# Design review: a minibinder for a nucleotide-diphospho-sugar transferase domain-containing protein

Target, a nucleotide-diphospho-sugar transferase domain-containing protein: MDKIFVSTFNMSLYKSYAHRLISTYTATHQTTPMIVYVEDDVKKYPKHHLIEFRNLFEKEPLVKQFVERNNQRPFDAYYKDACRFSYKVFAQKAASIDEKGKRLFYVDADCVFQKRMPDQWFDAVLGDKFVAFYDRPNQYTETGFIAFDTRKECTQQFFDKYVEWYIKDTVYDLPAYTDCHTFDATRTYMGTFKNDYSEQKLGDGKNAHIMARHALMNEYIDHRKGNRKEQNNSPEWISQRM

Starting binder: MTKRERFLKRMMHNMMKAYVKILYGDDIDDDDVEEKVKELRKDKKIAKYFNKKASKFYDRAAADEEK

A model of the two together, with the target as the first chain:
């Protein structure tokens, strides 16, 4: 297959909510394979013929080093927990290497599938661009869903820069340490220095709740939280607080 | 605009939006975020702080590109 879903979580998150991502994948009869990078023993997760679990720290030992170096760093706000947010960045990088030549469709662990995506859904989301995401002009980017075309030559440069924030501890030079902020900084770098870098900006470009309001998304994927604010605000805010 | 000027504008804008969310909380209205960012740009100390940060990121990136 030339396309794949990607996600990441650990057993605590699986028991709490990511089990619904997995169960709804099955219930909606998805035909696109999914790779899940987990922080613990892959044998603890259920078997499915289209879902492969991989150990994140085996695939990306540098995220382990980042976390070991920084896990005692105190923080007084969720957006300063750089370690928690680094895992999804490294999971996306790991997928870009292991599944090179495929289109990657990253979904946060607190999403659920609502309907099987037809092949044209994947084509419409990414188009001929390197990266697709929900742009929020008055906020930082929504990173609960990101698509990448790893056939593009800029793939390695993008992910090398995206993880560099953590490998070199430069994430702490940003005002906030979430993956949304390192993603936006990486896009700024790529857009400035790389001629083959291209973006597909999804949604209407206006506001919060943009994944829930976008027709290509709201039919197929839902951010499952307990209420509308959590559901619409959520990929970065709610899952990080849980 | 030059490559440097475009980078600094985008980088500073992203950082200032994040700073507004930190100062005013996650429930600030999106139109208010833009207004507050415009106010931050007029504050000489804050504008200088973010310009210095963005310039450091640019200089590092530009040096890496020369290799």
């Amino acid at each position: 297959m030339d396309k794949i879903f990607v996600s990441t979580f650990n057993m605590s998150l699986y028991k709490s909510y990511a089990h619904r991502l997995i169960s709804t994948y099955t219930a909606t009869h998805q035909t696109t394979p999914m790779i899940v990078y987990v922080e613990d023993d892959v044998k603890k997760y259920p078997k499915h013929h289209l879902i492969e679990f991989r150990n994140l720290f085996e695939k990306e030992p540098l995220v382990k080093q980042f976390v070991e170096r920084n896990n005692q760093r105190p923080f007084d706000a969720y957006y300063k927990d750089a370690c928690r947010f680094s895992y999804k960045v490294f999971a996306q990088k790991a997928a870009s290497i292991d599944e090179k030549g495929k289109r990657l469709f990253y979904v946060d662990a607190d999403c659920v599938f609502q309907k099987r995506m037809p092949d044209q859904w994947f084509d419409a989301v990414l188009g001929d661009k390197f990266v697709a995401f929900y742009d929020r002009p008055n906020q930082y980017t929504e990173t609960g869903f990101i698509a990448f075309d790893t056939r593009k030559e800029c793939t390695q440069q993008f992910f090398d820069k995206y993880v560099e924030w953590y490998i070199k501890d430069t994430v702490y030079d940003l005002p906030a340490y979430t993956d949304c902020h390192t993603f936006d900084a990486t896009r700024t770098y790529m857009g400035t220095f790389k001629n083959d870098y291209s973006e597909q900006k999804l949604g209407d470009g206006k506001n919060a709740h943009i994944m829930a309001r976008h027709a290509l998304m709201n039919e197929y994927i839902d951010h499952r939280k307990g209420n509308r604010k959590e559901q619409n605000n959520s990929p970065e805010w709610i899952s990080q607080r849980m | 605009m030059t490559k440097r000027e475009r980078f600094l504008k985008r980088m500073m804008h992203n950082m200032m939006k994040a700073y507004v969310k930190i100062l005013y909380g996650d429930d600030i209205d999106d139109d208010d975020v833009e207004e507050k960012v415009k106010e931050l740009r007029k504050d000489k100390k804050i504008a200088k702080y973010f310009n210095k940060k963005a310039s450091k990121f640019y200089d590092r990136a530009a040096a890496d590109e020369e290799k």

All structures and outcomes here were predicted computationally, and none was tested experimentally.

## Mutant 1

Phe57 to Arg and Ala61 to Val altered the binder's third helix. Phe57 had rested against target Trp165, Asp173 and Leu174, and Ala61 against target Tyr189 and Phe193. The mutant was predicted to bind far less avidly than the parent sequence. No reliable complex emerged; valine may have crowded the aromatic rings, though arginine could also have been responsible.

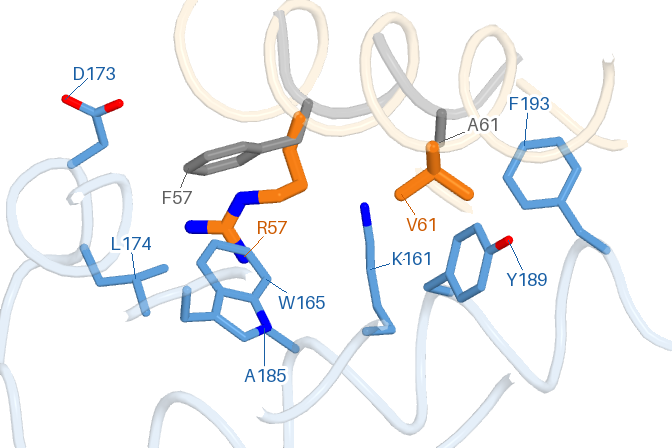
Phe57 to Arg and Ala61 to Val overlaid on the parent pose near target Trp165 and Tyr189, with old side chains gray, new ones orange and target residues blue. The close-ups each come from a single predicted structure, whose polar contacts are dashed; the text follows the consensus of the predictions, so the two can differ.

## Mutant 2

This mutant combined Lys21 to Glu, Ile22 to Val, Asp26 to Glu and Tyr58 to Glu. The original residues had, respectively, hydrogen-bonded to target Gln139, contacted target Tyr79 and Pro175, grazed target Tyr78, and touched target Phe193. The mutations greatly weakened predicted binding. The binder's placement became uncertain, perhaps because nonpolar contact was sacrificed at both ends of the interface.

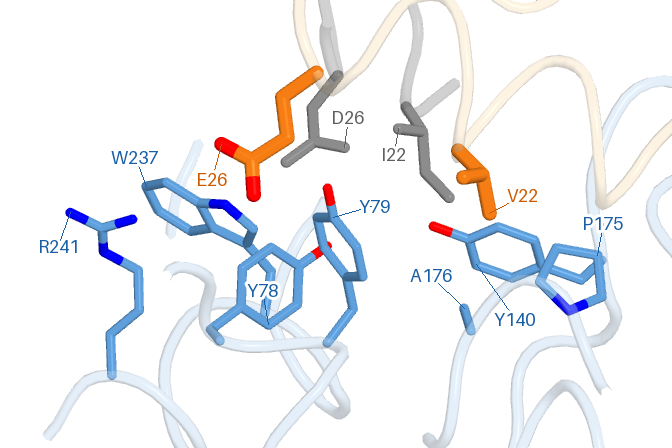
Asp26 to Glu and Ile22 to Val overlaid on the parent pose near target Tyr78, Tyr79 and Pro175.

## Mutant 3

Ala18 to Phe and Tyr58 to Trp enlarged residues touching target Pro175 and Phe193, respectively. Together they impaired modeled binding. Phe18 additionally reached target Tyr79, Tyr140, Ala176 and His181, while Trp58 kept its partner. However, binder Lys3, Asn14 and Ile22 lost contacts, suggesting that the added bulk displaced the first helix.

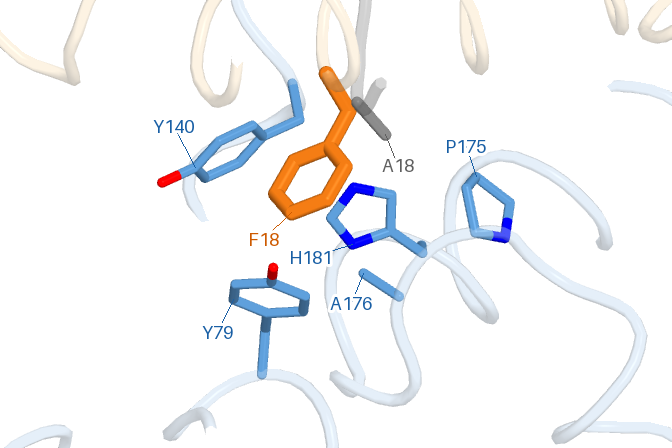
Ala18 to Phe near target Tyr79, Pro175 and His181.

## Mutant 4

Phe7 to Lys, Ile22 to Trp and Glu34 to Gln came next. Phe7 had lain across target Thr188, Tyr189, Thr192 and Phe193; Ile22 had touched target Tyr79 and Pro175, and Glu34 had brushed target Asn138. The predicted effect was strongly unfavorable, with no dependable pose. Lysine probably suited the largely nonpolar patch poorly, and tryptophan may have been too large.

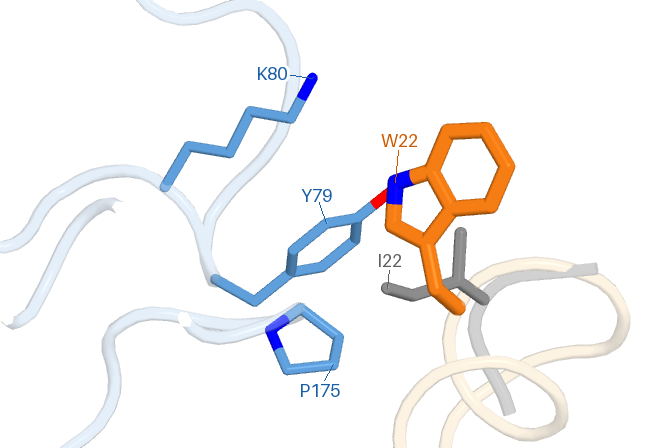
Ile22 to Trp overlaid on the parent pose near target Tyr79 and Pro175.

## Mutant 5

Phe7 to Leu, Met11 to Val and Met15 to Asp changed one face of the first helix, which had covered target Thr188 and Phe193, Ala185, and Pro175, respectively. Modeling suggested much looser binding and produced no convincing complex. Shrinking two side chains and charging a third plausibly broke up a continuous hydrophobic strip.

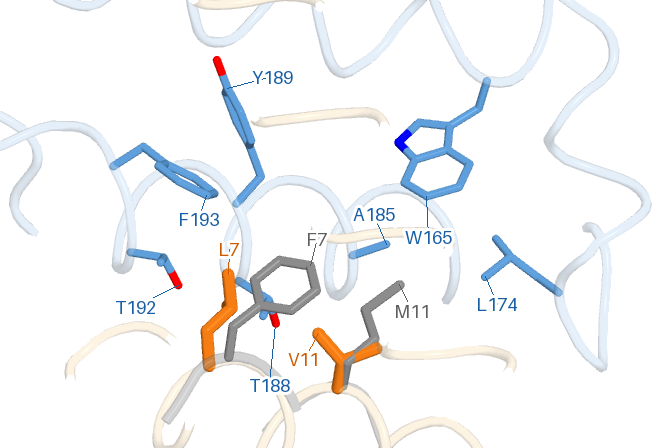
Phe7 to Leu and Met11 to Val overlaid on the parent pose near target Ala185, Thr188 and Phe193.

## Mutant 6

Asp26 to Val and Tyr58 to Val accompanied Glu65 to Trp. Asp26 had skimmed target Tyr78, and Tyr58 had touched target Phe193. Glu65 had hydrogen-bonded to target Tyr189 and formed a salt bridge with target Lys194. The mutant was expected to bind much less avidly than the parent sequence. Its pose was unresolved; losing the glutamate's polar pairings was one plausible cause.

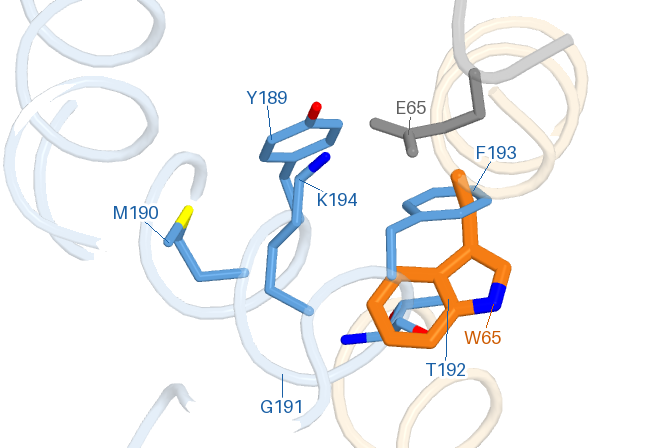
Glu65 to Trp overlaid on the parent pose near target Tyr189, Phe193 and Lys194.

## Mutant 7

Met11 to Leu and Glu65 to Tyr replaced the residue against target Ala185 and Thr188 and the partner of target Tyr189 and Lys194. The pair sharply weakened predicted binding, leaving no trustworthy pose. Tyrosine could not preserve the salt bridge, although a poor fit of branched leucine was also possible.

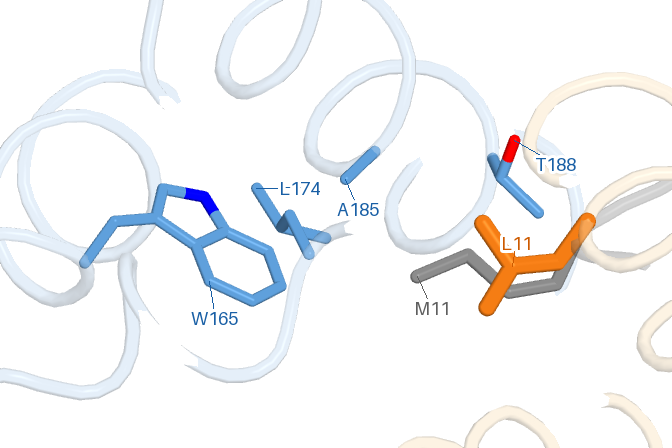
Met11 to Leu near target Ala185 and Thr188.

## Mutant 8

Asn14 to Leu, Lys17 to Trp and Ala61 to Ile were combined. Asn14 had hydrogen-bonded to target Thr188, and Lys17 to the backbone of target Pro137 and Gln139; Ala61 had adjoined target Tyr189 and Phe193. These mutations severely impaired modeled binding, and no clear arrangement emerged. Tryptophan probably could not reproduce lysine's backbone bonds, and isoleucine may have crowded position 61.

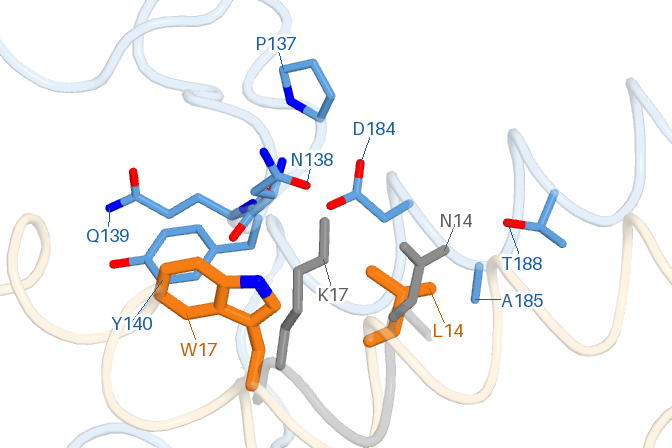
Lys17 to Trp and Asn14 to Leu near target Pro137, Gln139 and Thr188.

## Mutant 9

Arg10 to Glu and Phe57 to Gln replaced residues resting on target Thr188 and on target Trp165, Asp173 and Leu174, respectively. The prediction was favorable, and this mutant became the parent sequence. Glu10 hydrogen-bonded to target Thr188 as binder Asn14 let go, and Gln57 retained target Trp165. Binder Arg60 replaced binder Lys53 in a salt bridge with target Asp173. This partly polar edge apparently did not need an aromatic ring, though neither mutation was isolated.

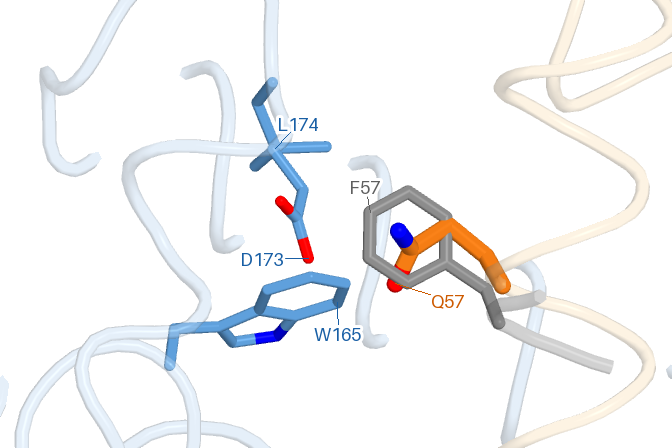
Phe57 to Gln near target Trp165, Asp173 and Leu174.

## Mutant 10

Met15 to Leu and Ala18 to Thr altered two contacts with target Pro175, while Glu34 to Lys changed a residue grazing target Asn138. The model suggested looser binding than for the parent sequence. Both proline contacts survived, and Thr18 added a hydrogen bond to target His181, so the contacts did not explain the decline.

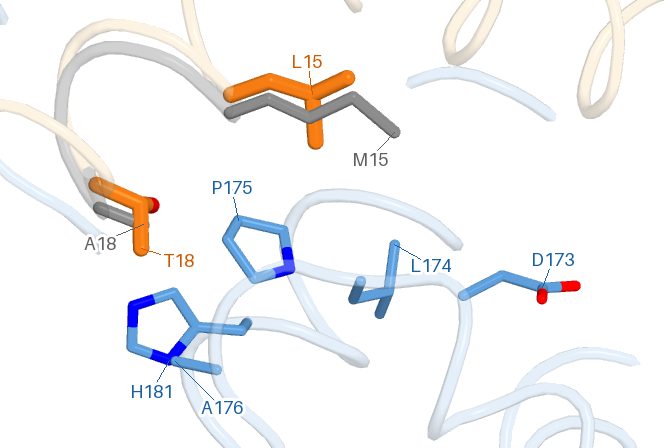
Ala18 to Thr and Met15 to Leu near target Pro175 and His181.

## Mutant 11

His13 to Tyr was paired with Ala18 to Thr; the histidine had brushed target Pro137, and the alanine had touched target Pro175. The mutant was predicted to bind about as well as the parent sequence, which was kept. Tyr13 hydrogen-bonded to the backbone of target Pro137, and Thr18 to target His181. Binder Ile22 left target Pro175, possibly offsetting those gains.

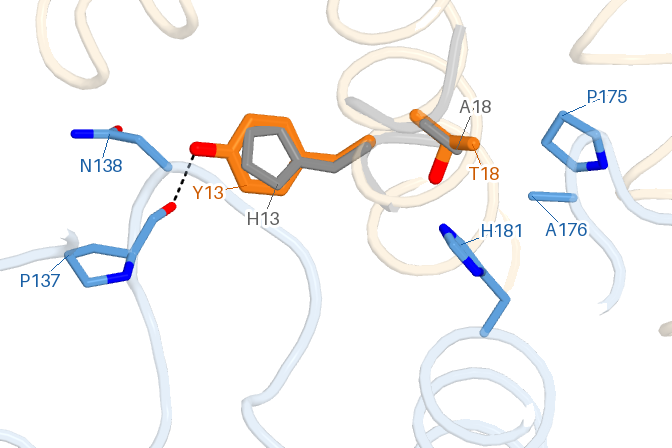
Ala18 to Thr and His13 to Tyr near target Pro137, Pro175 and His181.

## Mutant 12

Ala18 to Gln, Asp30 to Glu and Ala61 to Val lengthened or thickened residues contacting target Pro175, Gln139, and Tyr189 with Phe193, respectively. They weakened predicted binding drastically, and the pose became indeterminate. Enlarging Ala61 again coincided with a large loss, suggesting limited room there, though it was never mutated alone.

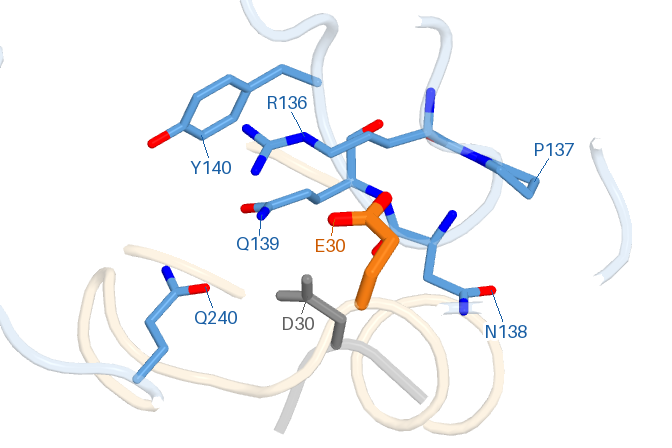
Asp30 to Glu overlaid on the parent pose near target Asn138 and Gln139.

## Mutant 13

This mutant carried Asn14 to Phe, Ala18 to Thr, Lys21 to His and Glu34 to Lys. Asn14 had only skimmed target Asp184 and Thr188, and Glu34 target Asn138; Ala18 had touched target Pro175, and Lys21 had hydrogen-bonded to target Gln139. The set improved modeled binding and became the parent sequence.

Phe14 settled against target His181 and Asp184, with Thr18 against target Pro175 and His181. His21 hydrogen-bonded to the backbone of target Asn138, a residue Lys34 also contacted. Because Thr18 and Lys34 had appeared without net benefit before, Phe14 filling unused space or His21 gripping the loop seemed likelier explanations.

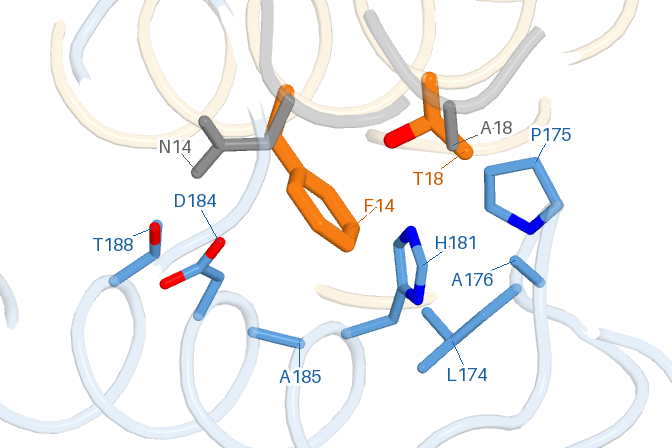
Asn14 to Phe and Ala18 to Thr near target Pro175, His181 and Asp184.

## Mutant 14

His13 to Tyr and Met15 to Leu changed a marginal contact with target Pro137 and a closer one with target Pro175. The predicted effect was neutral, and neither was retained. Tyr13 hydrogen-bonded to target Asn138, while Leu15 kept the proline contact, suggesting that either hydrophobic side chain could serve there.

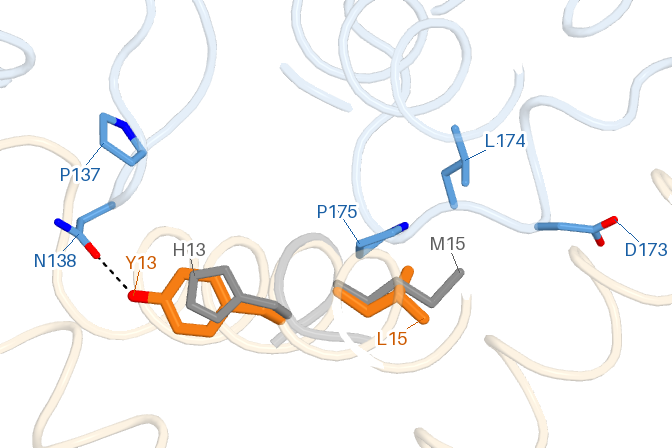
Met15 to Leu and His13 to Tyr near target Asn138 and Pro175.

## Mutant 15

Met11 to Phe and Tyr24 to His joined His13 to Tyr and Met15 to Leu. Met11 had touched target Ala185 and Thr188, His13 had grazed target Pro137, and Met15 had met target Pro175; Tyr24 had no stable partner. Modeling suggested essentially unchanged binding, so the parent sequence stayed. Tyr13 and Leu15 behaved as before, and His24 remained unengaged. Phe11 additionally reached target Leu174, indicating room for a ring without evident benefit.

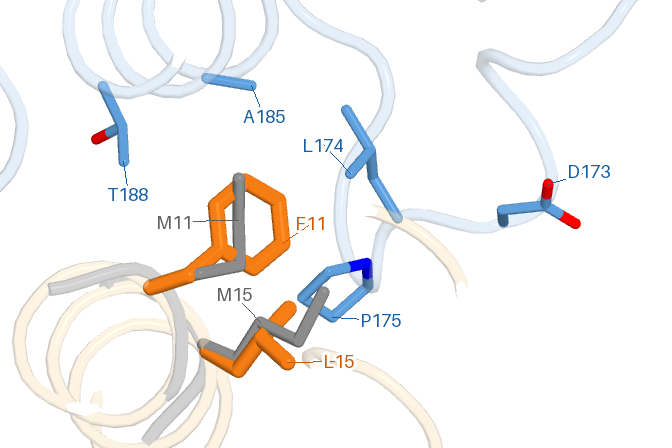
Met11 to Phe and Met15 to Leu near target Leu174, Pro175 and Ala185.

## Mutant 16

His13 to Tyr was combined with Tyr19 to Glu and Leu23 to Glu. His13 had brushed target Pro137, while the others had made no lasting target contact. The mutant was predicted to bind more avidly and became the parent sequence. Tyr13 bonded to target Asn138, Glu19 touched target Pro175, and Glu23 stayed free. Earlier Tyr13 mutants had been neutral, so the glutamates probably contributed, perhaps by replacing exposed hydrophobic surface.

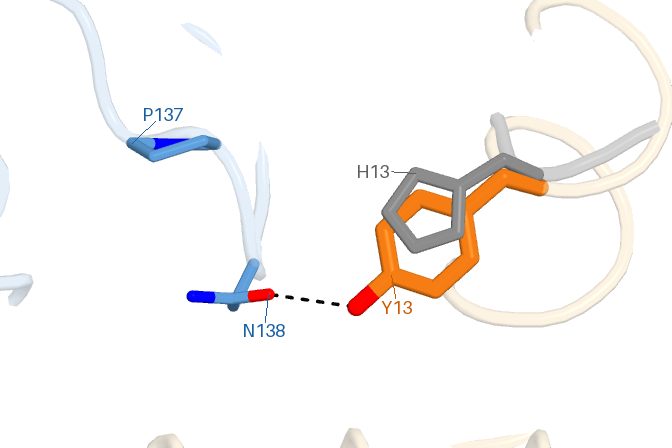
His13 to Tyr near target Pro137 and Asn138.

## Mutant 17

Phe7 to Ala, Glu19 to Leu and Asp64 to Phe were introduced together. Phe7 had covered target Thr188, Thr192 and Phe193, Glu19 had touched target Pro175, and Asp64 had sat near the like-charged target Glu164. The mutations greatly weakened predicted binding and were discarded. Ala7 retained only target Thr192, Leu19 disengaged, and Phe64 merely grazed target Tyr189. Losing the Phe7 ring probably outweighed any relief of charge repulsion.

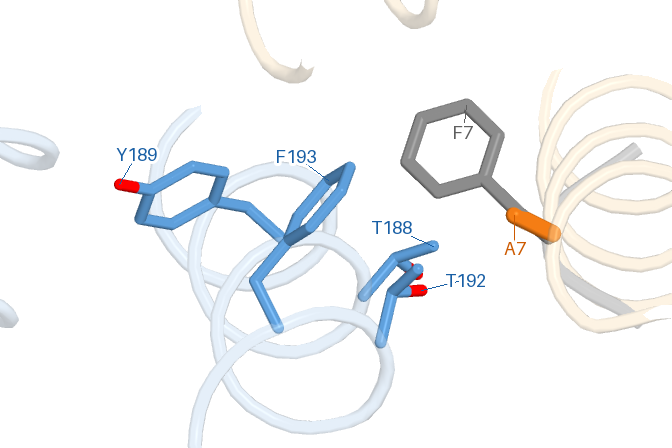
Phe7 to Ala near target Thr188, Thr192 and Phe193.

## What the predictions favored

Mutant 16, which inherited the mutations of mutants 9 and 13, was best overall, with a confidently modeled interface and far better predicted binding than the starting binder.

Final binder: MTKRERFLKEMMYFMMKTEVHIEYGDDIDDDDVKEKVKELRKDKKIAKYFNKKASKQYDRAAADEEK

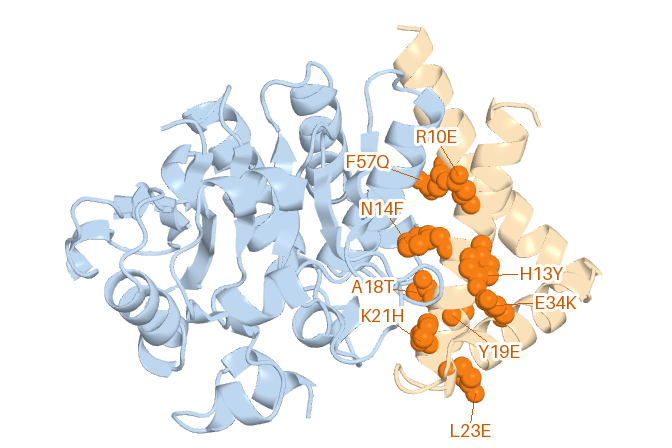
The final complex, with the target pale blue, the binder pale orange and side chains differing from the start as orange spheres.

The predictions favored a largely hydrophobic first-helix face: binder Phe7 on target Thr188, Thr192 and Phe193, methionine or phenylalanine at 11 against target Ala185, and Phe14 and small Thr18 beside target His181. Binder position 15 accepted methionine or leucine against target Pro175. On the binder's third helix, they favored Tyr58 and compact Ala61 against target Phe193.

The edges suited polar side chains. Binder Tyr13, Lys17 and His21 hydrogen-bonded to the target's Pro137–Gln139 loop, Gln57 and Arg60 engaged target Asp173, and Glu65 paired with target Tyr189 and Lys194. Glutamates at binder positions 19 and 23 also accompanied a predicted gain.

Replacing binder Phe7, Lys17, Ile22, Tyr58 or Glu65, enlarging Ala61, or going beyond threonine's size at 18 always accompanied poorer predictions. These mutations were only tried in combination, so the case for avoiding each remained an inference.